# Pairing Charge and Filling Grease on a Helical Face: A Minibinder Against a YCII-Related Domain

## The chemical problem

The target is a YCII-related domain-containing protein from Spirosoma. The site considered here is mostly helical and chemically mixed. Two charged target residues of opposite sign, Asp17 and Arg23, sit among nonpolar ones: Leu16, Met20, Ala21, Pro24 and Phe27, with Thr28 at the edge and Met52 on a nearby loop. A binder must therefore offer an acid, a base and a nonpolar surface, each in the right place.

Target sequence: MQYIIHAYDHTDPDALDRRMAARPAHFTYVSQLKEKGQFLLGGALLDPAGKMIGSMLMLNMETEDQLNEYLKNDPYIVQGVWDTIDVKPFRQANV

The binder is an 82-residue minibinder that meets this site with two of its helices, the first and the fourth.

Starting binder sequence: SGLSEEELTEKVAGRFLLYAEERDFEAFRRWLRELFGEEIGDEIAEKLRPIFEAAPEPIEEQLPELFEQAKEVLREFFASLR

Structure prediction before any mutation:
């Protein structure tokens, strides 16, 4: 099952610094998921000025247990970068 | 700041990576000056300049390695102040 994640960072003055400090660990973790075929696409959500304010990810998980393991271990979750996390089952259009 | 030395190291190294991806060293220097003042900010900037200039493209594939390199330079710099 594919899942799409939209997550938004906190809005306090230190939020961007928390993201930047966690980001190398997040890239390492997501690269491991990519090697397993569990990460398809992702990137930073930007405001109109180009500031990072959140994330989008498209995941490919064979089980809900794999999705739940992701939600426990992503450095952006563990280190408190994301304030809100929206997860939806996703079906990519064939176009 | 109210941060531990390691927390400060991670904060600076994380921002270094952001400006390295944008290829904007002068923005990084300005940010350092706001945090540390002009003298110390410029010293940190000059210590990190070789890593910034030598960073291979695409930089995204090397963020974890560059982060550790920047942290080591910062740890040595902060130790020299004690």
């Amino acid at each position: 099952m594919q899942y799409i994640i939209h997550a938004y960072d906190h809005t306090d003055p230190d939020a961007l610094d928390r993201r930047m400090a966690a980001r190398p660990a997040h890239f390492t973790y997501v690269s491991q998921l990519k090697e397993k075929g569990q990460f398809l696409l992702g990137g930073a959500l930007l405001d109109p000025a180009g500031k990072m304010i959140g994330s989008m990810l498209m995941l490919n998980m064979e089980t809900e247990d794999q999705l739940n393991e992701y939600l426990k271990n992503d450095p952006y979750i563990v280190q408190g970068v994301w304030d809100t996390i929206d997860v939806k089952p996703f079906r990519q259009a064939n176009v | 700041s109210g941060l531990s030395e390691e927390e400060l190291t991670e904060k600076v190294a994380g921002r270094f990576l952001l400006y390295a991806e944008e290829r904007d060293f002068e923005a990084f220097r300005r940010w350092l000056r706001e945090l540390f003042g002009e003298e110390i900010g410029d010293e940190i900037a000059e210590k990190l300049r070789p890593i910034f200039e030598a960073a291979p493209e695409p930089i995204e594939e090397q963020l974890p390695e560059l982060f550790e390199q920047a942290k080591e330079v910062l740890r040595e710099f902060f130790a020299s102040l004690r």

In the starting model, binder helix 1 carries most of the polar recognition. Its Lys11 and Arg15 both form salt bridges with target Asp17, and Arg15 also lies against target Leu16. Further along, binder Leu18 covers target Met20, and binder Glu21 forms a salt bridge with target Arg23. From helix 4, binder Leu63 rests on target Phe27 and binder Phe67 on target Pro24.

Every structure and every verdict on binding below was computed; nothing was measured in a laboratory. Each variant was compared with the incumbent, the best design so far.

## p.Glu21Gln

This variant changed one residue on binder helix 1. Glu21 formed a salt bridge with target Arg23, and glutamine keeps nearly the same size while giving up the negative charge.

The variant underperformed the starting design in silico by a wide margin, and the starting design remained the incumbent. The model no longer placed the binder reliably, so no new contacts can be described. The likely reason is the lost charge: a neutral amide cannot form a salt bridge with arginine.

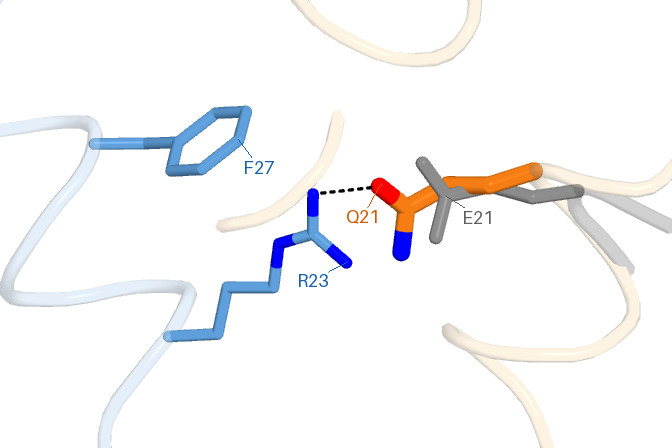
Close-up of p.Glu21Gln, with the old side chain in gray, the new one in orange, and target residues Arg23 and Phe27 in blue. The close-ups each come from a single predicted structure, whose polar contacts are dashed; the text counts only contacts that most of the models share.

## p.Glu10Ala

Glu10 lies near the start of binder helix 1, where it only grazed target Ala21. The substitution removed both its charge and most of its side chain.

The variant outperformed the incumbent in silico and replaced it, so Ala10 was carried forward. Alanine still made only a marginal contact with target Ala21, while binder Leu63, on helix 4, now also rested against target Arg23. One plausible reading is that an acid with no basic partner was no asset beside a small nonpolar residue, though the contacts explain the gain only in part.

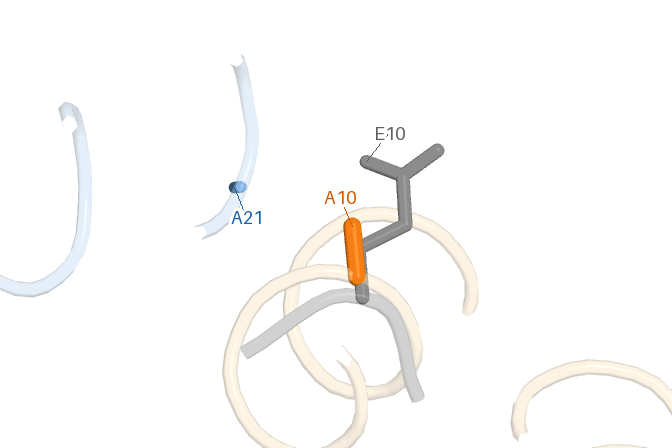
Close-up of p.Glu10Ala beside target residue Ala21.

## p.Leu17Phe, p.Leu18Val, p.Trp31His and p.Phe67Ile

Four substitutions were made together. On binder helix 1, Leu17 skimmed target Pro24 and Leu18 covered target Met20. Trp31, on helix 2, lightly touched target Asp17. Phe67, on helix 4, lay against target Ala21 and Pro24. The set enlarged one nonpolar side chain, trimmed two others, and exchanged a large aromatic ring for a smaller, more polar one.

The predicted effect was strongly negative, and the incumbent stood. No dependable placement of the binder emerged, so the new contacts are unknown. Reduced nonpolar cover at positions 18 and 67 may have contributed, but the four changes cannot be separated.

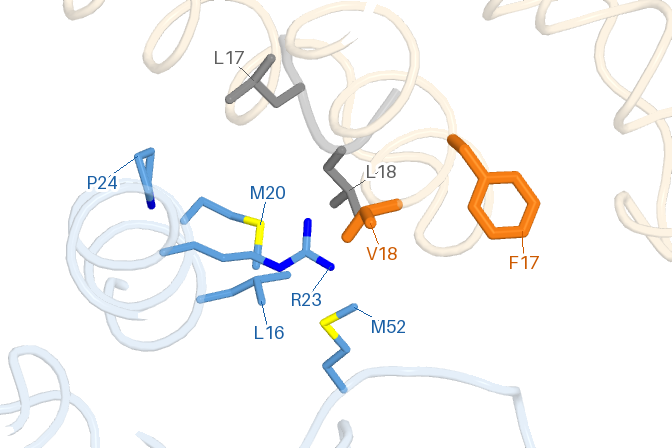
Close-up of p.Leu17Phe and p.Leu18Val, with target residues Leu16, Met20, Arg23, Pro24 and Met52.

## p.Phe67Tyr

Here Phe67 changed alone. Its ring, on binder helix 4, sat against target Ala21 and Pro24, and tyrosine keeps the ring but adds a hydroxyl group.

In silico the variant fell far behind the incumbent, which was kept. Tyr67 still lay on target Pro24, and its side chain gained a hydrogen bond to the backbone of target Ala21, but the nonpolar contact with Ala21 was gone. The added hydroxyl probably suits this nonpolar patch poorly, and the new hydrogen bond evidently did not make up for it in the prediction.

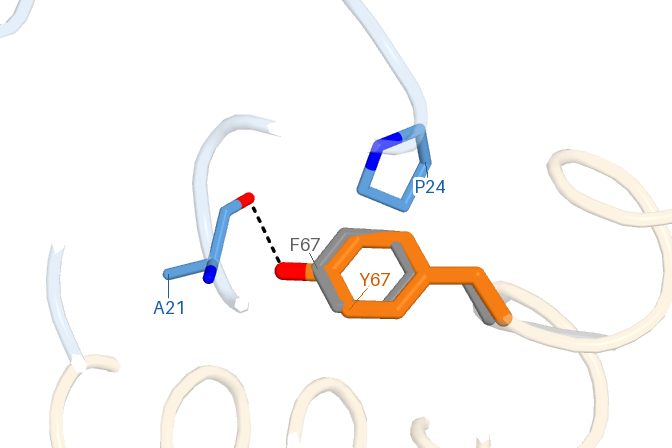
Close-up of p.Phe67Tyr, with target residues Ala21 and Pro24.

## p.Lys11Ile

Lys11, on binder helix 1, both lay against target Asp17 and formed a salt bridge with it. Isoleucine offers a branched nonpolar side chain with no charge.

This variant was predicted to be much weaker than the incumbent and was not adopted. Ile11 still touched target Asp17, but without the salt bridge. Contacts on helix 4 thinned as well: binder Glu60 no longer met target Phe27, Leu63 left target Arg23, and Phe67 left target Ala21. The simplest inference is that a nonpolar side chain is a poor partner for an aspartate.

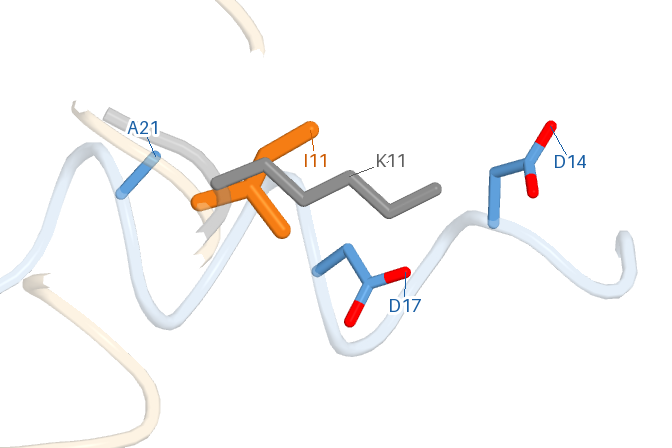
Close-up of p.Lys11Ile, with target residues Asp14, Asp17 and Ala21.

## p.Ala10Glu and p.Lys11Leu

Two neighbors on binder helix 1 changed together. Ala10, which made slight contact with target Ala21, returned to the glutamate of the starting design. Lys11, the salt-bridge partner of target Asp17, became leucine.

The pair underperformed badly in silico, leaving the incumbent in place. Its binding pose could not be modelled with confidence. Since the starting design had itself carried Glu10, the loss of the lysine charge is the likelier cause, but this variant does not isolate it.

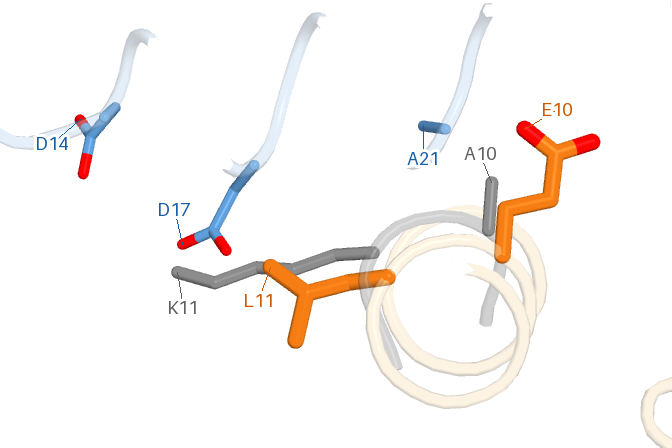
Close-up of p.Ala10Glu and p.Lys11Leu, with target residues Asp14, Asp17 and Ala21.

## p.Glu21Val, p.Glu60Leu, p.Pro64Ser and p.Phe67Val

This variant touched both binding helices. Glu21 on binder helix 1 formed the salt bridge with target Arg23. On helix 4, Glu60 lay against target Phe27, Pro64 brushed target Pro24 and Thr28, and Phe67 covered target Ala21 and Pro24. Two acids became nonpolar, proline became a small polar residue, and the aromatic ring became a short aliphatic side chain.

The predicted effect was heavily negative, and none of the four was retained. The modelled complex was too uncertain to yield contacts. Losing the acid opposite target Arg23 is a reasonable suspect, given the earlier result with glutamine, but the blame cannot be divided among four changes.

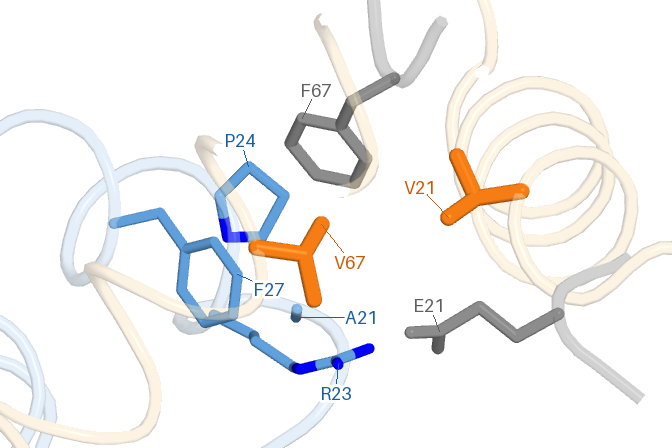
Close-up of p.Glu21Val and p.Phe67Val, laid onto the pose of the earlier design, with target residues Ala21, Arg23, Pro24 and Phe27.

## p.Ala10Arg, p.Leu18Tyr, p.Trp31Phe and p.Leu63Ala

Again four positions changed. Ala10 and Leu18 on binder helix 1 met target Ala21 (marginally) and target Met20. Trp31 on helix 2 grazed target Asp17, and Leu63 on helix 4 rested on target Arg23 and Phe27. The new residues were a long base, a larger aromatic, a smaller aromatic and a minimal methyl group.

The variant ranked far below the incumbent in silico and was set aside. Tyr18 reached target Met52 as well as Met20, and binder Leu17 gained target Pro24. Arg10 still only grazed target Ala21, Phe31 had no settled contact, and Ala63 kept target Phe27 but lost Arg23. The smaller side chain at position 63 may have cost nonpolar cover, although the combination leaves this unproven.

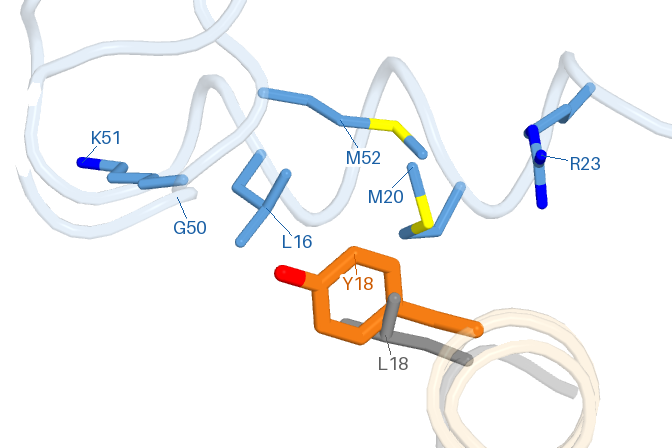
Close-up of p.Leu18Tyr, with target residues Leu16, Met20, Arg23, Gly50, Lys51 and Met52.

## p.Leu18Tyr and p.Phe67Tyr

Two nonpolar contact residues became tyrosine. Leu18, on binder helix 1, covered target Met20, and Phe67, on helix 4, lay against target Ala21 and Pro24.

In silico the pair was much worse than the incumbent, which stayed in place. Tyr18 touched target Leu16 in addition to Met20, while Tyr67 kept target Pro24 and lost Ala21. Because p.Phe67Tyr alone had already been strongly unfavorable, it could account for the result, and the effect of Tyr18 remains unclear.

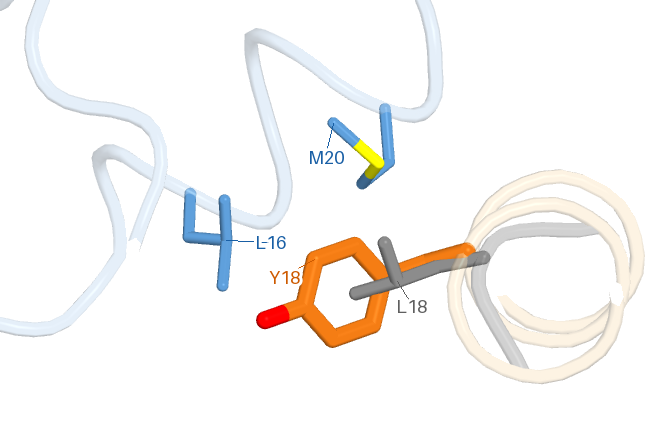
Close-up of p.Leu18Tyr, with target residues Leu16 and Met20.

## p.Leu3Glu, p.Arg30Glu, p.Pro58Asn and p.Leu63Met

Only one of these four substitutions lay at the interface. Leu3 and Pro58, in binder loops, and Arg30, on helix 2, had no settled contact with the target. Leu63, on helix 4, rested on target Arg23 and Phe27, and methionine gave it a longer, more flexible nonpolar side chain.

The variant outperformed the incumbent in silico, and all four substitutions were carried forward. Met63 kept both earlier contacts and added target Pro24, while binder Glu60 now formed a salt bridge with target Arg23. The longer side chain may explain the wider nonpolar contact, but the gain belongs to the set, since no member was tested alone.

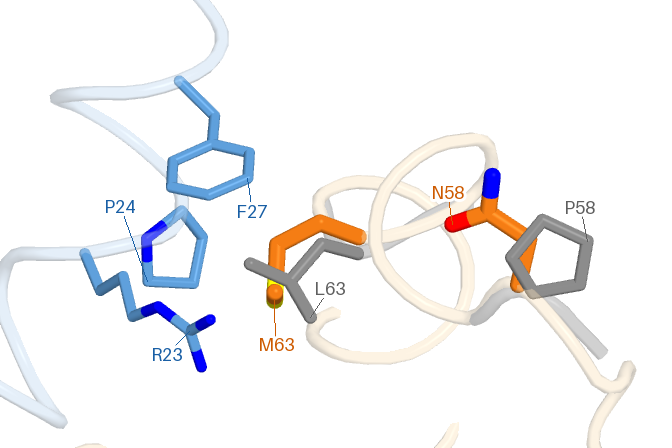
Close-up of p.Pro58Asn and p.Leu63Met, with target residues Arg23, Pro24 and Phe27.

## p.Arg15Glu

Arg15, on binder helix 1, lay along target Leu16 and formed a salt bridge with target Asp17. Glutamate reverses its charge.

The predicted effect was strongly negative, and the incumbent was unchanged. The binder could no longer be placed with any certainty. Repulsion between two acids, one on each protein, is the probable reason.

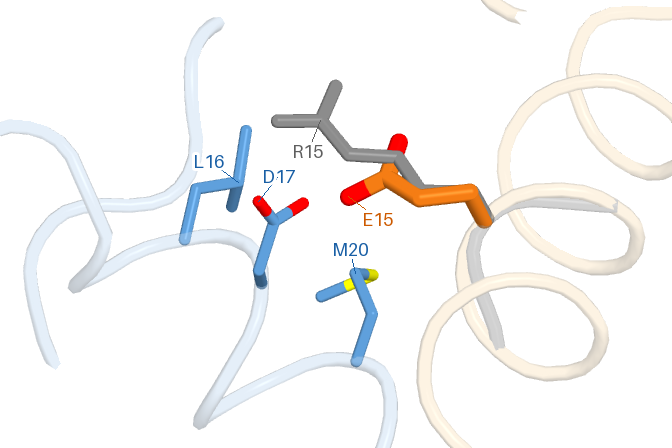
Close-up of p.Arg15Glu, laid onto the pose of the earlier design, with target residues Leu16, Asp17 and Met20.

## p.Lys11Asn

Position 11 on binder helix 1 was varied again, this time to a shorter, polar but uncharged residue. Lys11 still held its contact and salt bridge with target Asp17.

Asparagine underperformed by a wide margin in silico, and lysine was kept. Asn11 made only faint contact with target Asp17 and Ala21, and the salt bridge between binder Glu60 and target Arg23 also disappeared. It seems that polarity without a positive charge is not enough opposite this aspartate.

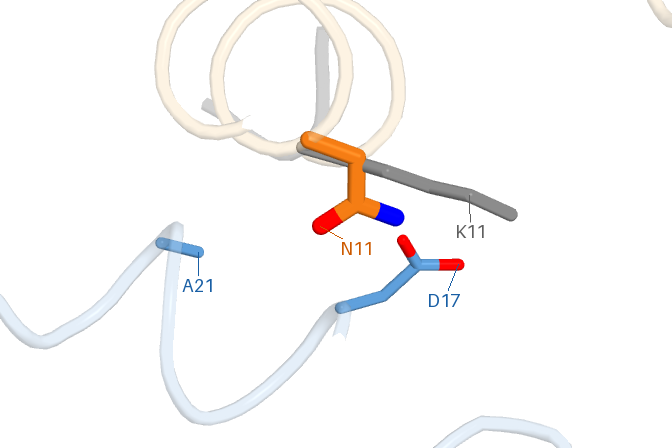
Close-up of p.Lys11Asn, with target residues Asp17 and Ala21.

## p.Arg15Lys

This was a conservative exchange of one base for another on binder helix 1. Arg15 combined its salt bridge to target Asp17 with contact along target Leu16.

The variant was predicted to be worse than the incumbent, though not drastically so, and arginine was retained. Lys15 preserved the salt bridge with target Asp17, but its nonpolar contact moved from target Leu16 to Met20. Keeping the positive charge may be why the penalty was more moderate than with glutamate.

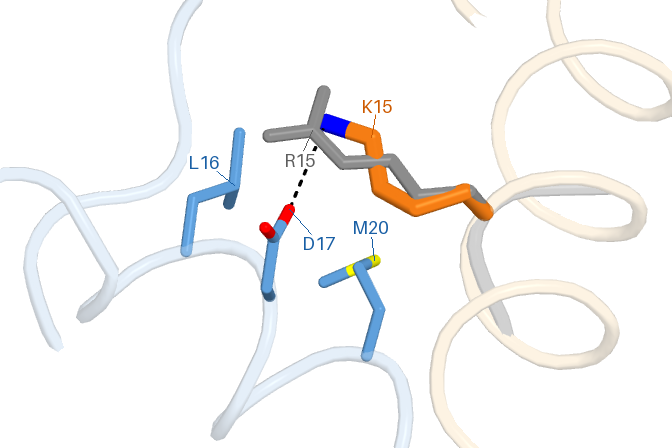
Close-up of p.Arg15Lys, with target residues Leu16, Asp17 and Met20.

## p.Arg15Leu and p.Leu17Val

Two residues on binder helix 1 changed. Arg15 served target Leu16 and Asp17 as before, and Leu17 lightly touched target Pro24. Leucine removed the charge at position 15, and valine shortened the side chain at position 17.

This pair was far inferior to the incumbent in silico and was dropped. The prediction did not settle on a trustworthy complex. Loss of the positive charge facing target Asp17 is the likelier cause, though the valine was not tested separately.

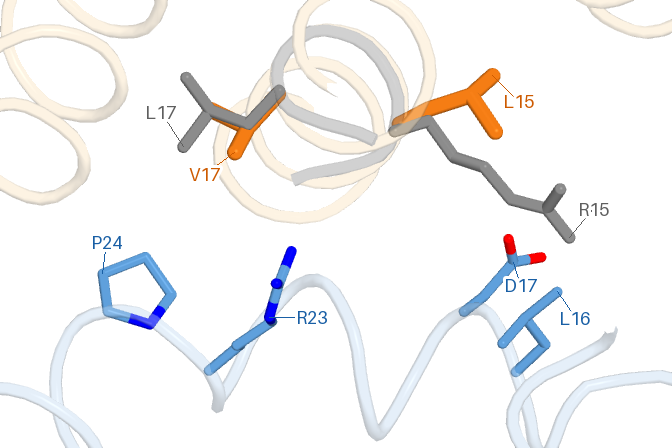
Close-up of p.Arg15Leu and p.Leu17Val, laid onto the pose of the earlier design, with target residues Leu16, Asp17, Arg23 and Pro24.

## p.Phe36Leu and p.Ile59Val

Both positions lay away from the contact surface: Phe36 on binder helix 2 and Ile59 on helix 4, neither with a settled target contact. Each substitution replaced a nonpolar residue with a smaller one.

The predicted effect was positive, and both substitutions entered the new incumbent. Neither Leu36 nor Val59 acquired a settled target contact, so the interface does not explain the improvement, nor can it be assigned to one of the two.

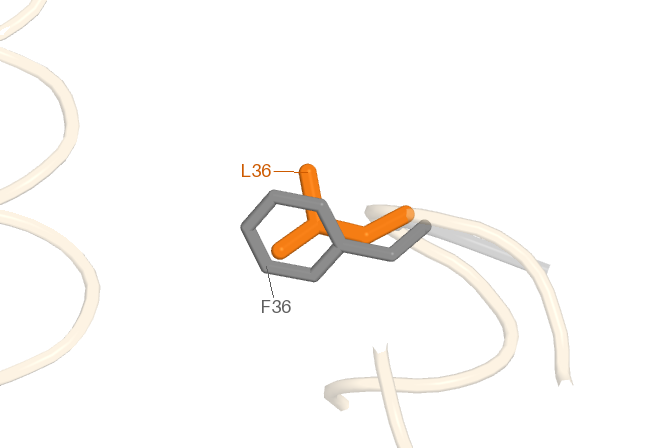
Close-up of p.Phe36Leu, with no target residue near enough to be drawn.

## p.Arg15Ile and p.Glu60Ile

This variant removed one charge from each binding helix. Arg15 on helix 1 touched target Leu16 and formed a salt bridge with target Asp17. Glu60 on helix 4 formed a salt bridge with target Arg23 and lay against target Phe27.

It underperformed the incumbent severely in silico, and both charged residues were kept. Ile15 shifted to target Met20, Ile60 retained only target Phe27, and binder Met63 lost its contact with target Arg23. The absence of two salt bridges is a sufficient explanation, but the share of each is unknown.

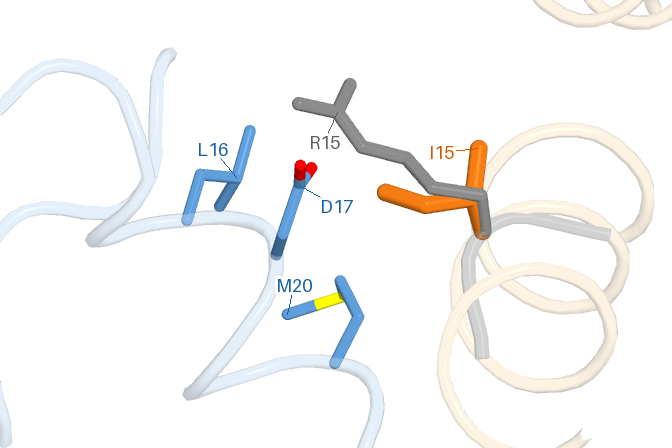
Close-up of p.Arg15Ile, with target residues Leu16, Asp17 and Met20.

## p.Gly2Ser, p.Ala10Asp, p.Leu18Tyr and p.Phe67Tyr

Four substitutions were combined. Gly2, in a binder loop, had no settled target contact. On helix 1, Ala10 grazed target Ala21 and Leu18 covered target Met20. On helix 4, Phe67 lay on target Pro24.

The combination was predicted to be far poorer than the incumbent and was not carried forward. Ser2 remained without a settled contact, Asp10 still grazed target Ala21, and Tyr18 stayed on target Met20. Tyr67 kept target Pro24 and formed a side-chain hydrogen bond to the backbone of target Ala21, while binder Met63 lost target Arg23. The hydroxyl at position 67 is again a plausible liability, but the other changes may have added to it.

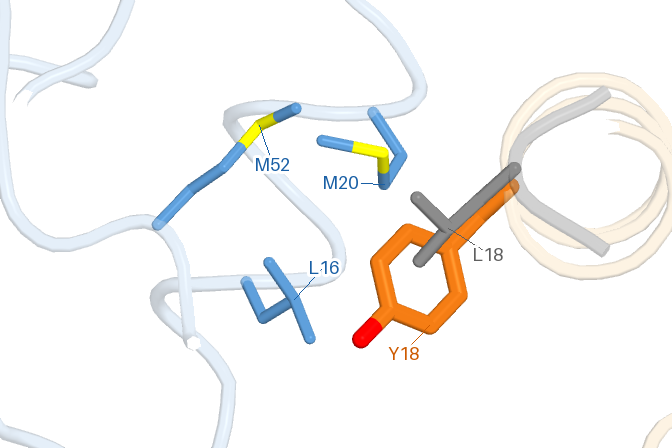
Close-up of p.Leu18Tyr, with target residues Leu16, Met20 and Met52.

## p.Glu60Pro and p.Phe67Tyr

Both substitutions were on binder helix 4. Glu60 paired with target Arg23 and touched target Phe27, and Phe67 rested on target Pro24.

The variant did much worse than the incumbent in silico, so Glu60 and Phe67 remained. Pro60 kept target Phe27 but not the salt bridge. Tyr67 kept target Pro24 and again hydrogen-bonded through its side chain to the backbone of target Ala21. Losing the acid that faced target Arg23 probably hurt, yet p.Phe67Tyr had been unfavorable alone, so the proline cannot be judged by itself.

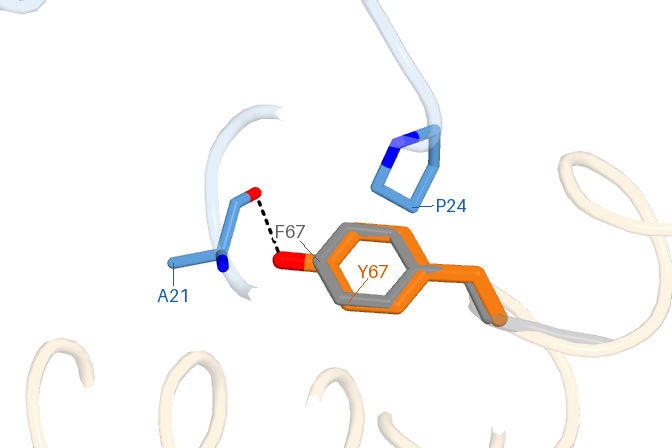
Close-up of p.Phe67Tyr, with target residues Ala21 and Pro24.

## The final design

The best design overall was the incumbent established by p.Phe36Leu and p.Ile59Val. Relative to the start it carries p.Leu3Glu, p.Glu10Ala, p.Arg30Glu, p.Phe36Leu, p.Pro58Asn, p.Ile59Val and p.Leu63Met. It outperformed the starting design by a wide margin in silico, with a confidently predicted interface.

Final binder sequence: SGESEEELTAKVAGRFLLYAEERDFEAFREWLRELLGEEIGDEIAEKLRPIFEAAPENVEEQMPELFEQAKEVLREFFASLR

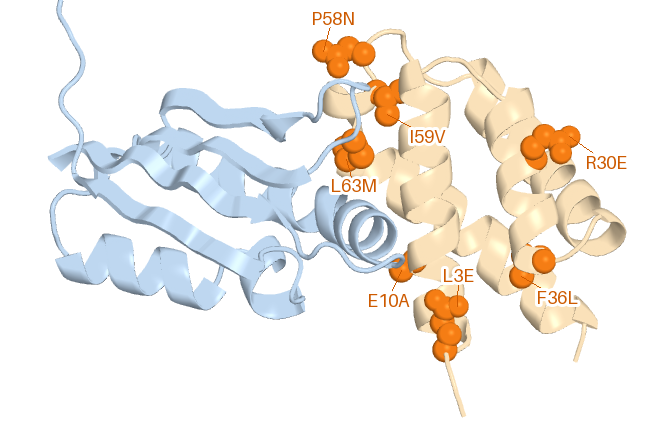
The whole final complex, with the target in pale blue, the binder in pale orange, and the side chains that differ from the start shown as orange spheres.

## What this target wants from a binder

The predictions favor a binder whose charges mirror those of the site. Opposite target Asp17, binder positions 11 and 15 should be basic. At position 11, isoleucine and asparagine each failed alone in the prediction. At position 15, glutamate did so too, and even lysine was a step down from arginine. Opposite target Arg23, position 21 should be a true acid, since glutamine was not an adequate substitute. An acid at position 60 appears useful for the same reason, but it was replaced only alongside other changes.

Between these charges, the site favors nonpolar side chains. Position 67 is best left as phenylalanine: tyrosine was strongly unfavorable alone, even with its extra hydrogen bond, while isoleucine and valine were tried only in company. Methionine at position 63 fits well with target Arg23, Pro24 and Phe27, though its benefit was never isolated. Leucine at position 18 covers target Met20 and is the prudent choice, but its replacements also came only in groups. At position 10, beside target Ala21, alanine was predicted to be better than glutamate.

What to avoid, then, is removing or reversing a paired charge, or adding a hydroxyl at position 67. Residues away from the contact surface also deserve attention, because p.Phe36Leu and p.Ile59Val together improved the prediction without a settled contact with the target.